# Binding the edge of a pentapeptide repeat protein

A single tryptophan stands out in the binding site of this pentapeptide repeat-containing protein from Micrococcales, among loops and short strands rich in alanine and arginine. All structures and outcomes described here are computed predictions, and none comes from an assay.

Target sequence: MTSAYNGATLRRVDFSRAALASVAGPRLLRLDRCTFAGADLRHATLDGWRFKLCDLTGANLRGASLRGASFAGCDLTGADLRDTDLTDVWFGSVGVRRGATATRLDGVLCDAGVSLELS

Starting minibinder, 81 residues: MKKFSIEIDQDKFGNLSEELIKLLKELKKIDKKDEDYKIVADIIKLALKAFMAKAKDEEDKEIAKEFIKLIKEVIWEDEED

The two are predicted to dock like this:
């Protein structure tokens, strides 16, 4: 018997300053227009999560796993990405042409030698 | 069609507690031995953390405690000691 689960979407949920250390969630999780501003996400397992138009400003992601996660049109200004697993992570835009919203990475803390690529 | 998806949408005038109650009702329909039970339970736990982070006064905190109690009764009421 196989799983009937076909994904979850959380829209406009306010996780600002939430205590989410070591949180893990299911596969196929999409977060649309959620805020994690200032949230504590240390050591969280966020593999494959898809963030769309989310506010992660100042979020503490130190030690988190983000393998295969995607951030489309998100604001990660000032987020702490030190000691994270960024394997296959994607940072990009939502929308096309002049209406696109790009992911912001200003002031992100990351380990020496790590280069964050925008698509 | 047997596939299911979970949607939670916290709008300006709706509240997360209504979405949590809806999910708890859906969780009760899933066999506790099914891996989908744990998946839905984990989503409920995640949403609850958002609800608790927004509890600003004693009334909100009491509401959150009641939801934690209900969630424990639904999710873990059949757990072995």
């Amino acid at each position: 018997m196989t799983s009937a689960y076909n994904g979850a979407t959380l829209r406009r949920v306010d996780f600002s300053r939430a205590a989410l250390a070591s949180v893990a969630g299911p596969r196929l999780l999409r977060l649309d227009r959620c805020t994690f501003a200032g949230a504590d996400l240390r050591h969280a397992t966020l593999d494959g999560w898809r963030f769309k138009l989310c506010d992660l400003t100042g979020a503490n992601l130190r030690g988190a796993s983000l393998r295969g996660a995607s951030f489309a049109g998100c604001d990660l200004t000032g987020a702490d990405l030190r000691d994270t697993d960024l394997t296959d992570v994607w940072f990009g835009s939502v929308g096309v042409r002049r209406g696109a919203t790009a992911t912001r990475l200003d002031g992100v803390l990351c380990d020496a030698g790590v280069s964050l690529e925008l698509s | 069609m047997k596939k299911f998806s979970i949607e939670i949408d916290q709008d300006k005038f709706g509240n997360l507690s209504e979405e949590l109650i809806k999910l708890l009702k859906e969780l009760k329909k899933i066999d506790k031995k099914d891996e989908d039970y744990k998946i839905v339970a984990d989503i409920i736990k995640l949403a609850l953390k958002a609800f608790m982070a927004k509890a600003k006064d004693e009334e909100d905190k009491e509401i959150a405690k009641e939801f934690i109690k209900l969630i424990k009764e639904v999710i873990w009421e059949d757990e072995e000691d």

The binder pairs a strand with target Gly7 to Arg11 and lays its second helix across target Phe15, Pro26 and Trp49. All mutations are in the binder, and each variant is compared with its parent, the best design so far.

## 1. Ile6Pro, Gln10Glu, Asp42Ser, Lys54Asp

Binder Ile6 and Gln10 hydrogen-bond to the target's backbone, Asp42 grazes target Pro26, and Lys54 forms a salt bridge with target Asp14. The variant ranks far lower, with no reliable pose. Proline lacks the amide hydrogen used in strand pairing, making it a plausible cause.

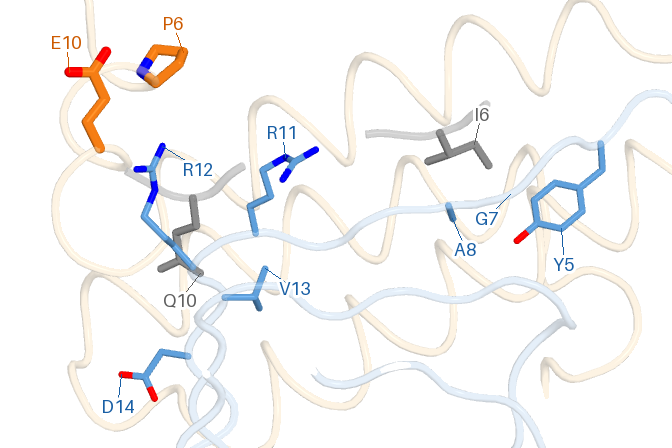
Ile6Pro and Gln10Glu on the parent's pose near target Ala8 and Val13, with old side chains gray, new ones orange and target residues blue. These views use one predicted model apiece and draw its polar contacts as dashes; some don't hold up in repeat predictions, and the text doesn't count them.

## 2. Ile6Glu, Ala53Met

Binder Ile6 rests against target Ala8, and Ala53 against target Ala18. The pair is predicted to be severely damaging, and no convincing complex forms. A charge at a nonpolar contact may be responsible, as may crowding by methionine.

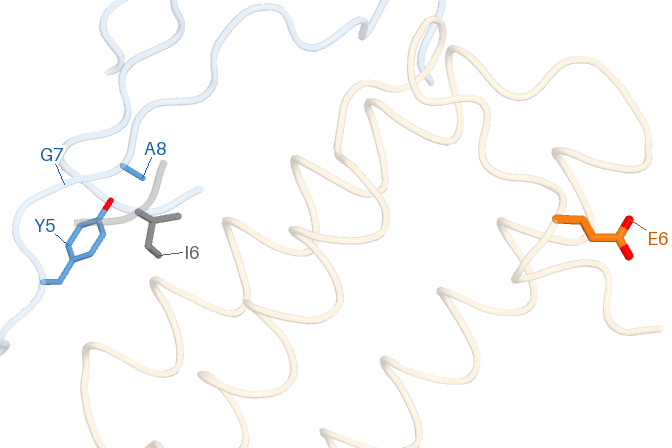
Ile6Glu on the parent's pose, beside target Tyr5, Gly7 and Ala8.

## 3. Lys2Arg, Phe4Met, Glu7Tyr, Ile8Tyr

Binder Lys2 brushes target Ala4, Phe4 covers target Ala4 and Tyr5, Glu7 pairs with target Arg11, and Ile8 meets target Leu10. This variant ranks far lower and cannot be placed reliably. Tyrosine may be too bulky at position 8, although its effect is not isolated.

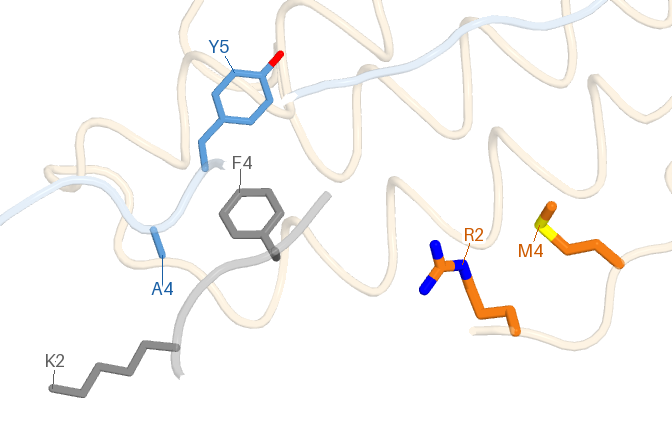
Phe4Met and Lys2Arg on the parent's pose, near target Ala4 and Tyr5.

## 4. Glu7Lys, Asp9Leu, Asp36Gly, Ala53Leu

Binder Glu7 and Asp9 form salt bridges with target Arg11 and Arg12, Asp36 hydrogen-bonds to target Ser3 and Ala4, and Ala53 touches target Ala18. The combination ranks far lower, its pose uncertain. Removing both acids beside the arginines may contribute, and glycine could loosen the helix.

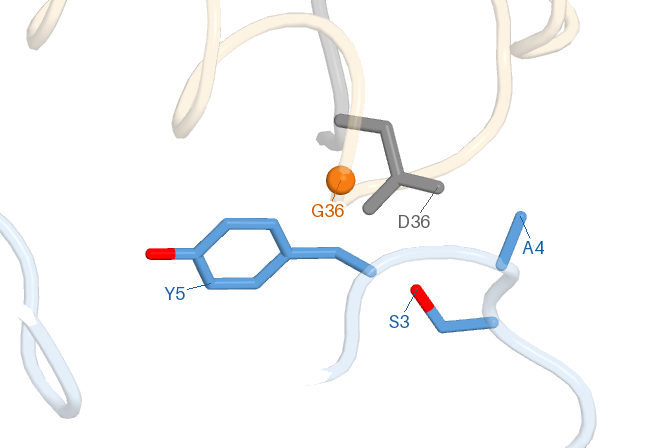
Asp36Gly beside target Ser3, Ala4 and Tyr5.

## 5. Ile6Asp, Ile8Val, Lys49Trp, Lys54Asn

The binder's two isoleucines contact target Ala8 and Leu10, while the lysines reach target Leu20 and Asp14. Replacing them is predicted to be very damaging. No dependable pose emerges, perhaps because position 6 gains a charge and position 54 loses one.

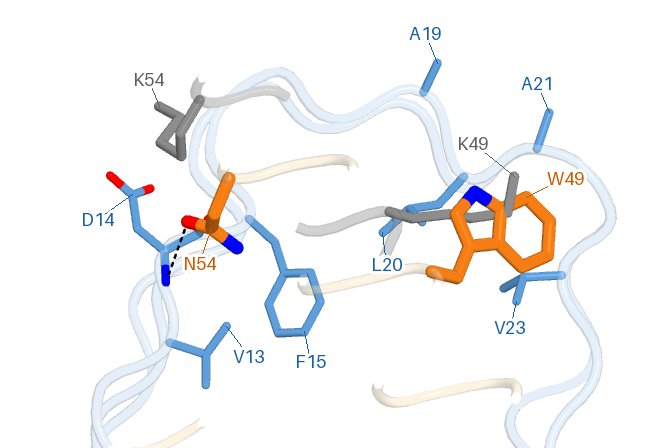
Lys49Trp and Lys54Asn near target Asp14, Phe15 and Leu20.

## 6. Ser5Thr, Ile8Arg, Asp36Trp, Asp42Leu

Binder Ser5 and Asp36 hydrogen-bond to the target's N-terminal loop, Ile8 lies against target Leu10, and Asp42 skims target Pro26. The result ranks far lower, with its placement unresolved. Arginine probably suits position 8 poorly, bringing positive charge to a nonpolar contact near the target's own arginines.

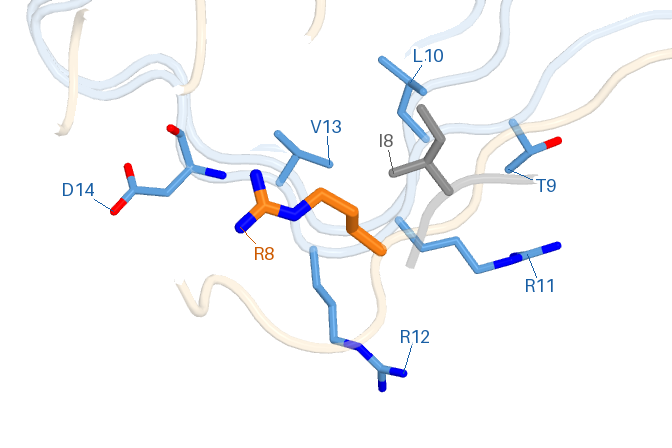
Ile8Arg on the parent's pose, near target Leu10, Arg11 and Val13.

## 7. Ile8Leu, Asp9Tyr, Glu35Tyr, Lys49Arg

The original residues contact target Leu10, Arg12, Ser3 and Leu20, respectively. These mutations are predicted to be tolerated, and the parent stays. Binder Leu8 and Arg49 preserve the old contacts, Tyr9 leans on target Arg11 and Arg12, and Tyr35 makes no lasting contact. The salt bridge at position 9 thus appears dispensable.

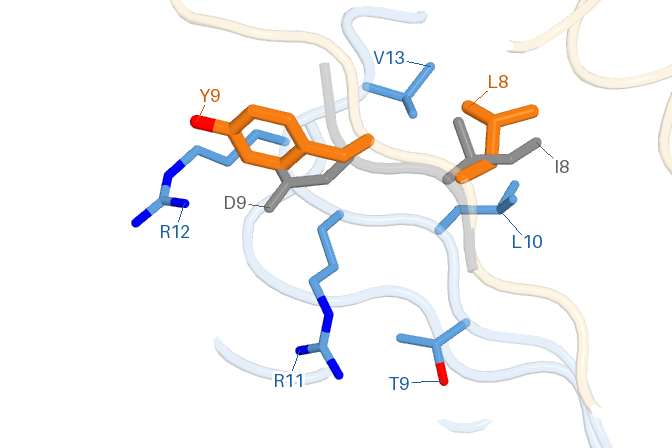
Ile8Leu and Asp9Tyr beside target Leu10, Arg11 and Arg12.

## 8. Lys3Asn, Asp9Glu, Gln10Ile, Asp36Ala

Binder Lys3 and Asp36 contact the target's N-terminal loop, Asp9 pairs with target Arg12, and Gln10 hydrogen-bonds to the backbone of target Asp14. The variant ranks about level and is not retained. Binder Asn3 touches target Asn6, Glu9 lacks the salt bridge, Ile10 loses the side-chain hydrogen bond, and Ala36 disengages. A new backbone bond between binder Lys2 and target Ala4 may partly compensate.

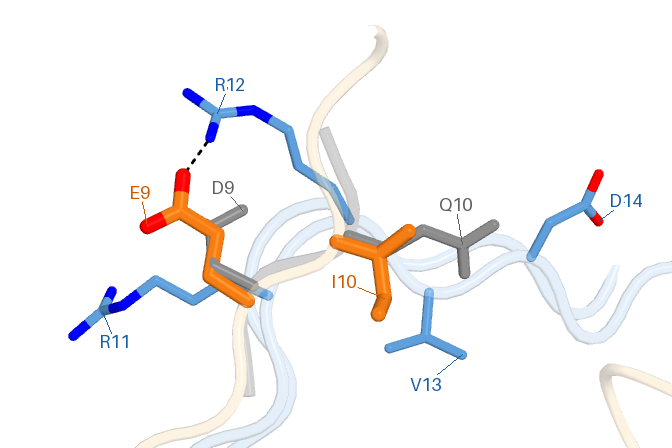
Gln10Ile and Asp9Glu along target Arg11 to Asp14.

## 9. Phe4Tyr, Ile39Glu, Ile43Leu, Ala47Leu

Binder Phe4 and Ile39 touch target Tyr5, Ile39 and Ile43 meet target Pro26, and Ala47 has no stable partner. This set is predicted to be advantageous, and all four mutations are carried forward.

Binder Leu43 now reaches target Ala8 and Leu10 as well as Pro26, and Leu47 joins it on target Leu10. Binder Glu39 hydrogen-bonds to the backbone of target Arg27 and Leu28, while Tyr4 keeps the phenylalanine's contacts. Fuller hydrophobic packing and the added hydrogen bonds probably help, though no single mutation can be credited.

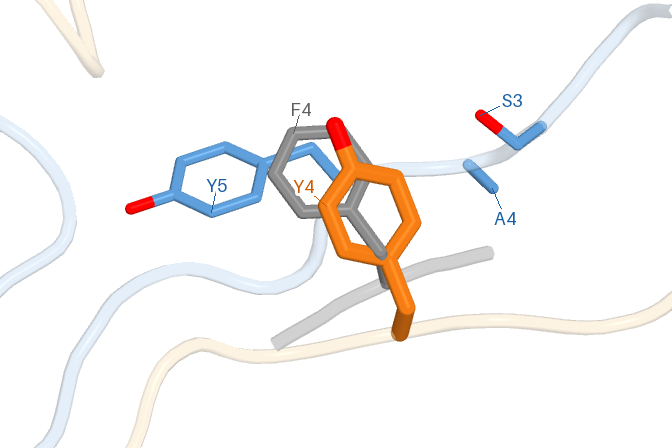
Phe4Tyr beside target Ser3, Ala4 and Tyr5.

## 10. Asp9Pro, Asp36Ser, Asp42Arg, Leu46Gln

In the new parent, the three aspartates contact target Arg12, Tyr5 and Pro26, respectively, and Leu46 nestles against target Phe15, Pro26 and Trp49. The variant ranks far lower. It docks differently, with binder Pro9 detached and Gln46 at target Val23 and Ala24. Proline may distort the strand, and glutamine probably matches the aromatic patch poorly.

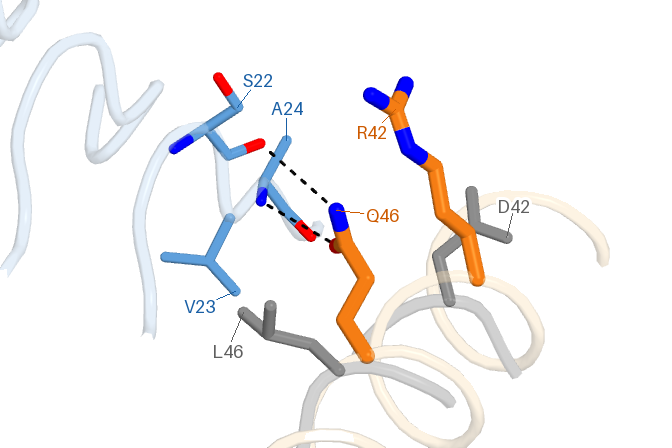
Leu46Gln and Asp42Arg near target Ser22 to Ala24, with the parent laid onto the new pose.

## 11. Glu39Met, Leu46Lys

Binder Glu39 bonds to the backbone of target Arg27 and Leu28, while Leu46 covers target Phe15 and Trp49. Mutating both is predicted to be highly damaging. In a changed pose, binder Met39 meets target Gly25 and Pro26, and Lys46 meets target Leu20 and Val23. Position 46 again seems to need a nonpolar side chain, though the glutamate's lost bonds may also matter.

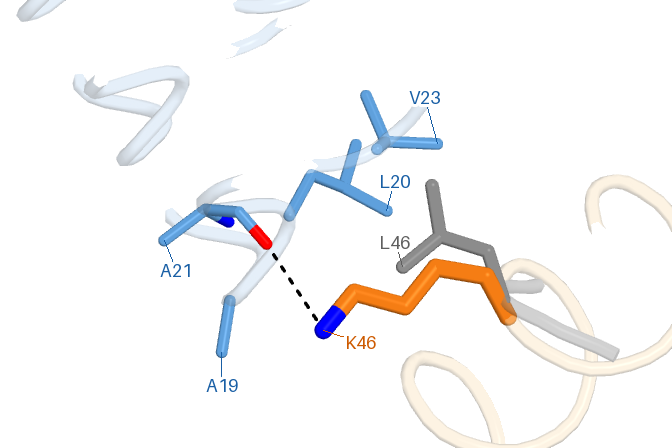
Leu46Lys near target Leu20, Ala21 and Val23, with the parent laid onto the new pose.

## 12. Ile6Leu, Glu7Arg, Ile8Val, Glu39Gln

Binder Ile6 contacts target Tyr5 and Ala8, Glu7 pairs with target Arg11, Ile8 meets target Leu10, and Glu39 bonds to target Arg27 and Leu28. The ranking is essentially unchanged, so the parent remains. Binder Leu6 and Val8 maintain strand pairing, and Gln39 keeps the bond to target Arg27. Aliphatic exchanges seem acceptable on the strand, even with the salt bridge at position 7 gone.

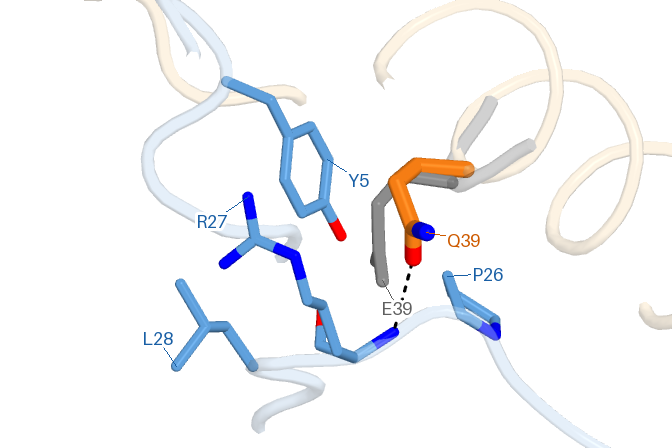
Glu39Gln among target Tyr5, Pro26, Arg27 and Leu28.

## 13. Lys2Phe, Ile6Lys, Leu16Glu, Asp42Pro

Binder Lys2 and Leu16 lie at the interface's fringe, Ile6 pairs with the target strand, and Asp42 rests on target Gly25 and Pro26. This variant ranks far lower. The pose shifts: binder Glu16 reaches target Val13 and Asp14, but Lys6 disengages and Tyr4 leaves target Ala4 and Tyr5. Charge at position 6 is again a likely cause, alongside a proline within the helix.

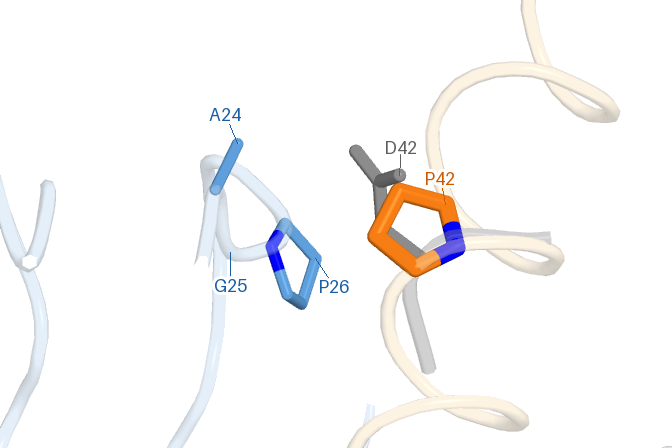
Asp42Pro beside target Ala24, Gly25 and Pro26.

## 14. Lys3Asn, Asp9Glu

Binder Lys3 touches target Ala4 and Asn6, and Asp9 engages target Arg11 and Arg12. The variant ranks higher and becomes the parent. Binder Asn3 retains the contact with target Asn6, Glu9 keeps the salt bridge, and Ser5 regains a hydrogen bond to the backbone of target Asn6. These modest differences do not clearly explain the gain. Both mutations appear in variant 8, where the different parent or accompanying mutations may mask their benefit.

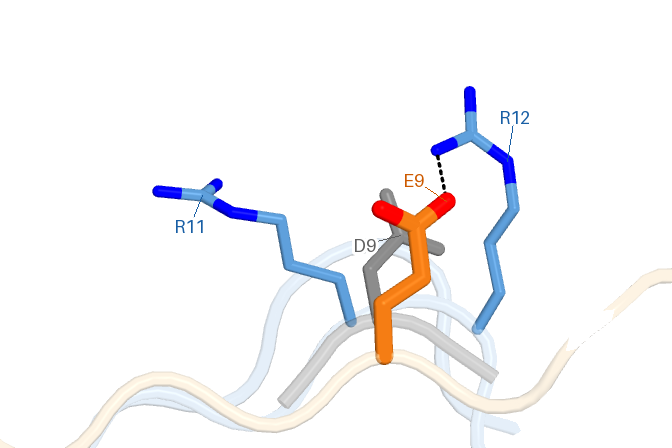
Asp9Glu beside target Arg11 and Arg12.

## 15. Glu7Met, Ile8Leu

Binder Glu7 forms a salt bridge with target Arg11, and Ile8 sits against target Leu10. The pair is predicted to be damaging. Binder Met7 lies along target Thr9 and Arg11, while Leu8 preserves the old contacts. The lost salt bridge is an incomplete explanation, because variant 12 tolerates that loss.

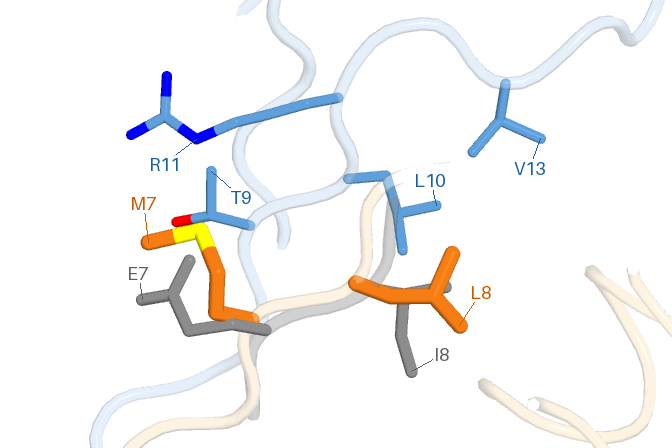
Ile8Leu and Glu7Met near target Thr9, Leu10 and Arg11.

## 16. Gln10Ile, Asp42Arg

Binder Gln10 touches target Val13 and bonds to the backbone of target Asp14, while Asp42 contacts target Gly25 and Pro26. With both replaced, the design ranks lower. Binder Ile10 cannot make that hydrogen bond, and Arg42 adds a contact with target Ala24. The cost could come from the missing bond or from added positive charge facing an arginine-rich target.

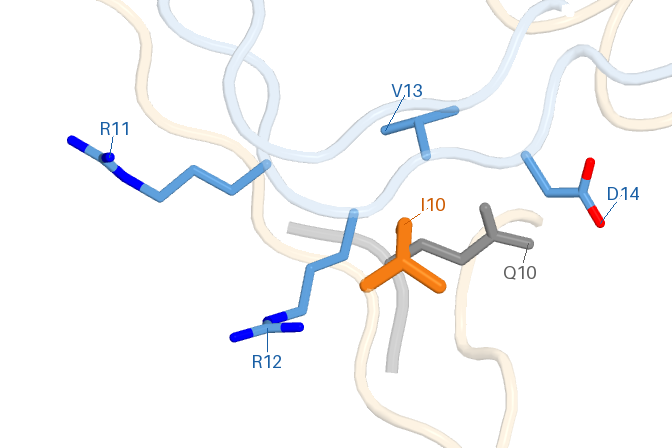
Gln10Ile along target Arg11 to Asp14.

## 17. Ser5Glu, Asp42Gln, Lys49Ile, Asp60Glu

Binder Ser5 bonds to target Asn6, Asp42 meets target Gly25 and Pro26, Lys49 touches target Leu20, and Asp60 has no regular partner. The variant ranks lower. Yet binder Glu5 gains bonds to target Thr9 and Arg30, Gln42 bonds to target Ala24, and Ile49 stays on target Leu20, so the contacts do not explain the decline.

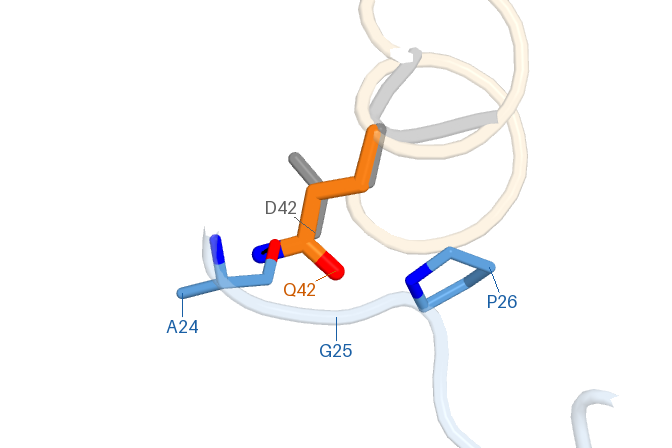
Asp42Gln beside target Ala24, Gly25 and Pro26.

## The final design and what the target favors

Variant 14 is the best design and ranks far higher than the start. It carries Lys3Asn, Phe4Tyr, Asp9Glu, Ile39Glu, Ile43Leu and Ala47Leu.

Final sequence: MKNYSIEIEQDKFGNLSEELIKLLKELKKIDKKDEDYKEVADLIKLLLKAFMAKAKDEEDKEIAKEFIKLIKEVIWEDEED

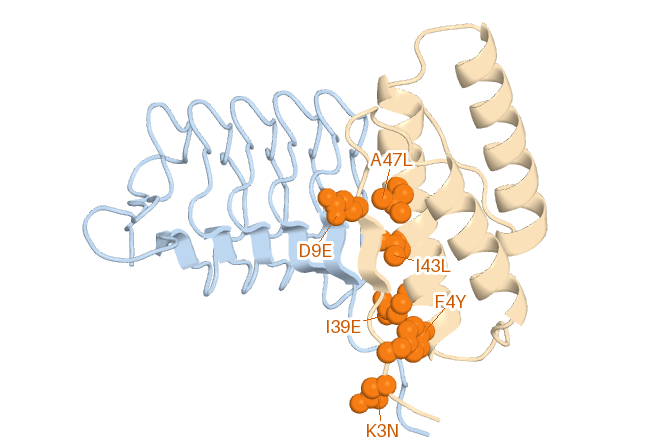
The final complex, with the target pale blue, the binder pale orange and side chains that differ from the start as orange spheres.

The predictions favor backbone pairing through binder positions 4, 6, 8 and 10, with aliphatic side chains at 6 and 8 facing target Ala8 and Leu10. The best design presents glutamates at 7 and 9 to target Arg11 and Arg12, although either salt bridge can be spared in some variants.

On the helix, they favor leucines at 43 and 47 over target Leu10, leucine at 46 against target Phe15 and Trp49, and glutamate or glutamine at 39 beside target Arg27. Binder Asp42 and Lys54 are prudent to keep, since every variant replacing either ranks lower, though always with other mutations. With the same caveat, the predictions argue against charge at 6, tyrosine or arginine at 8, polar residues at 46, and proline in the contacting strand or helix.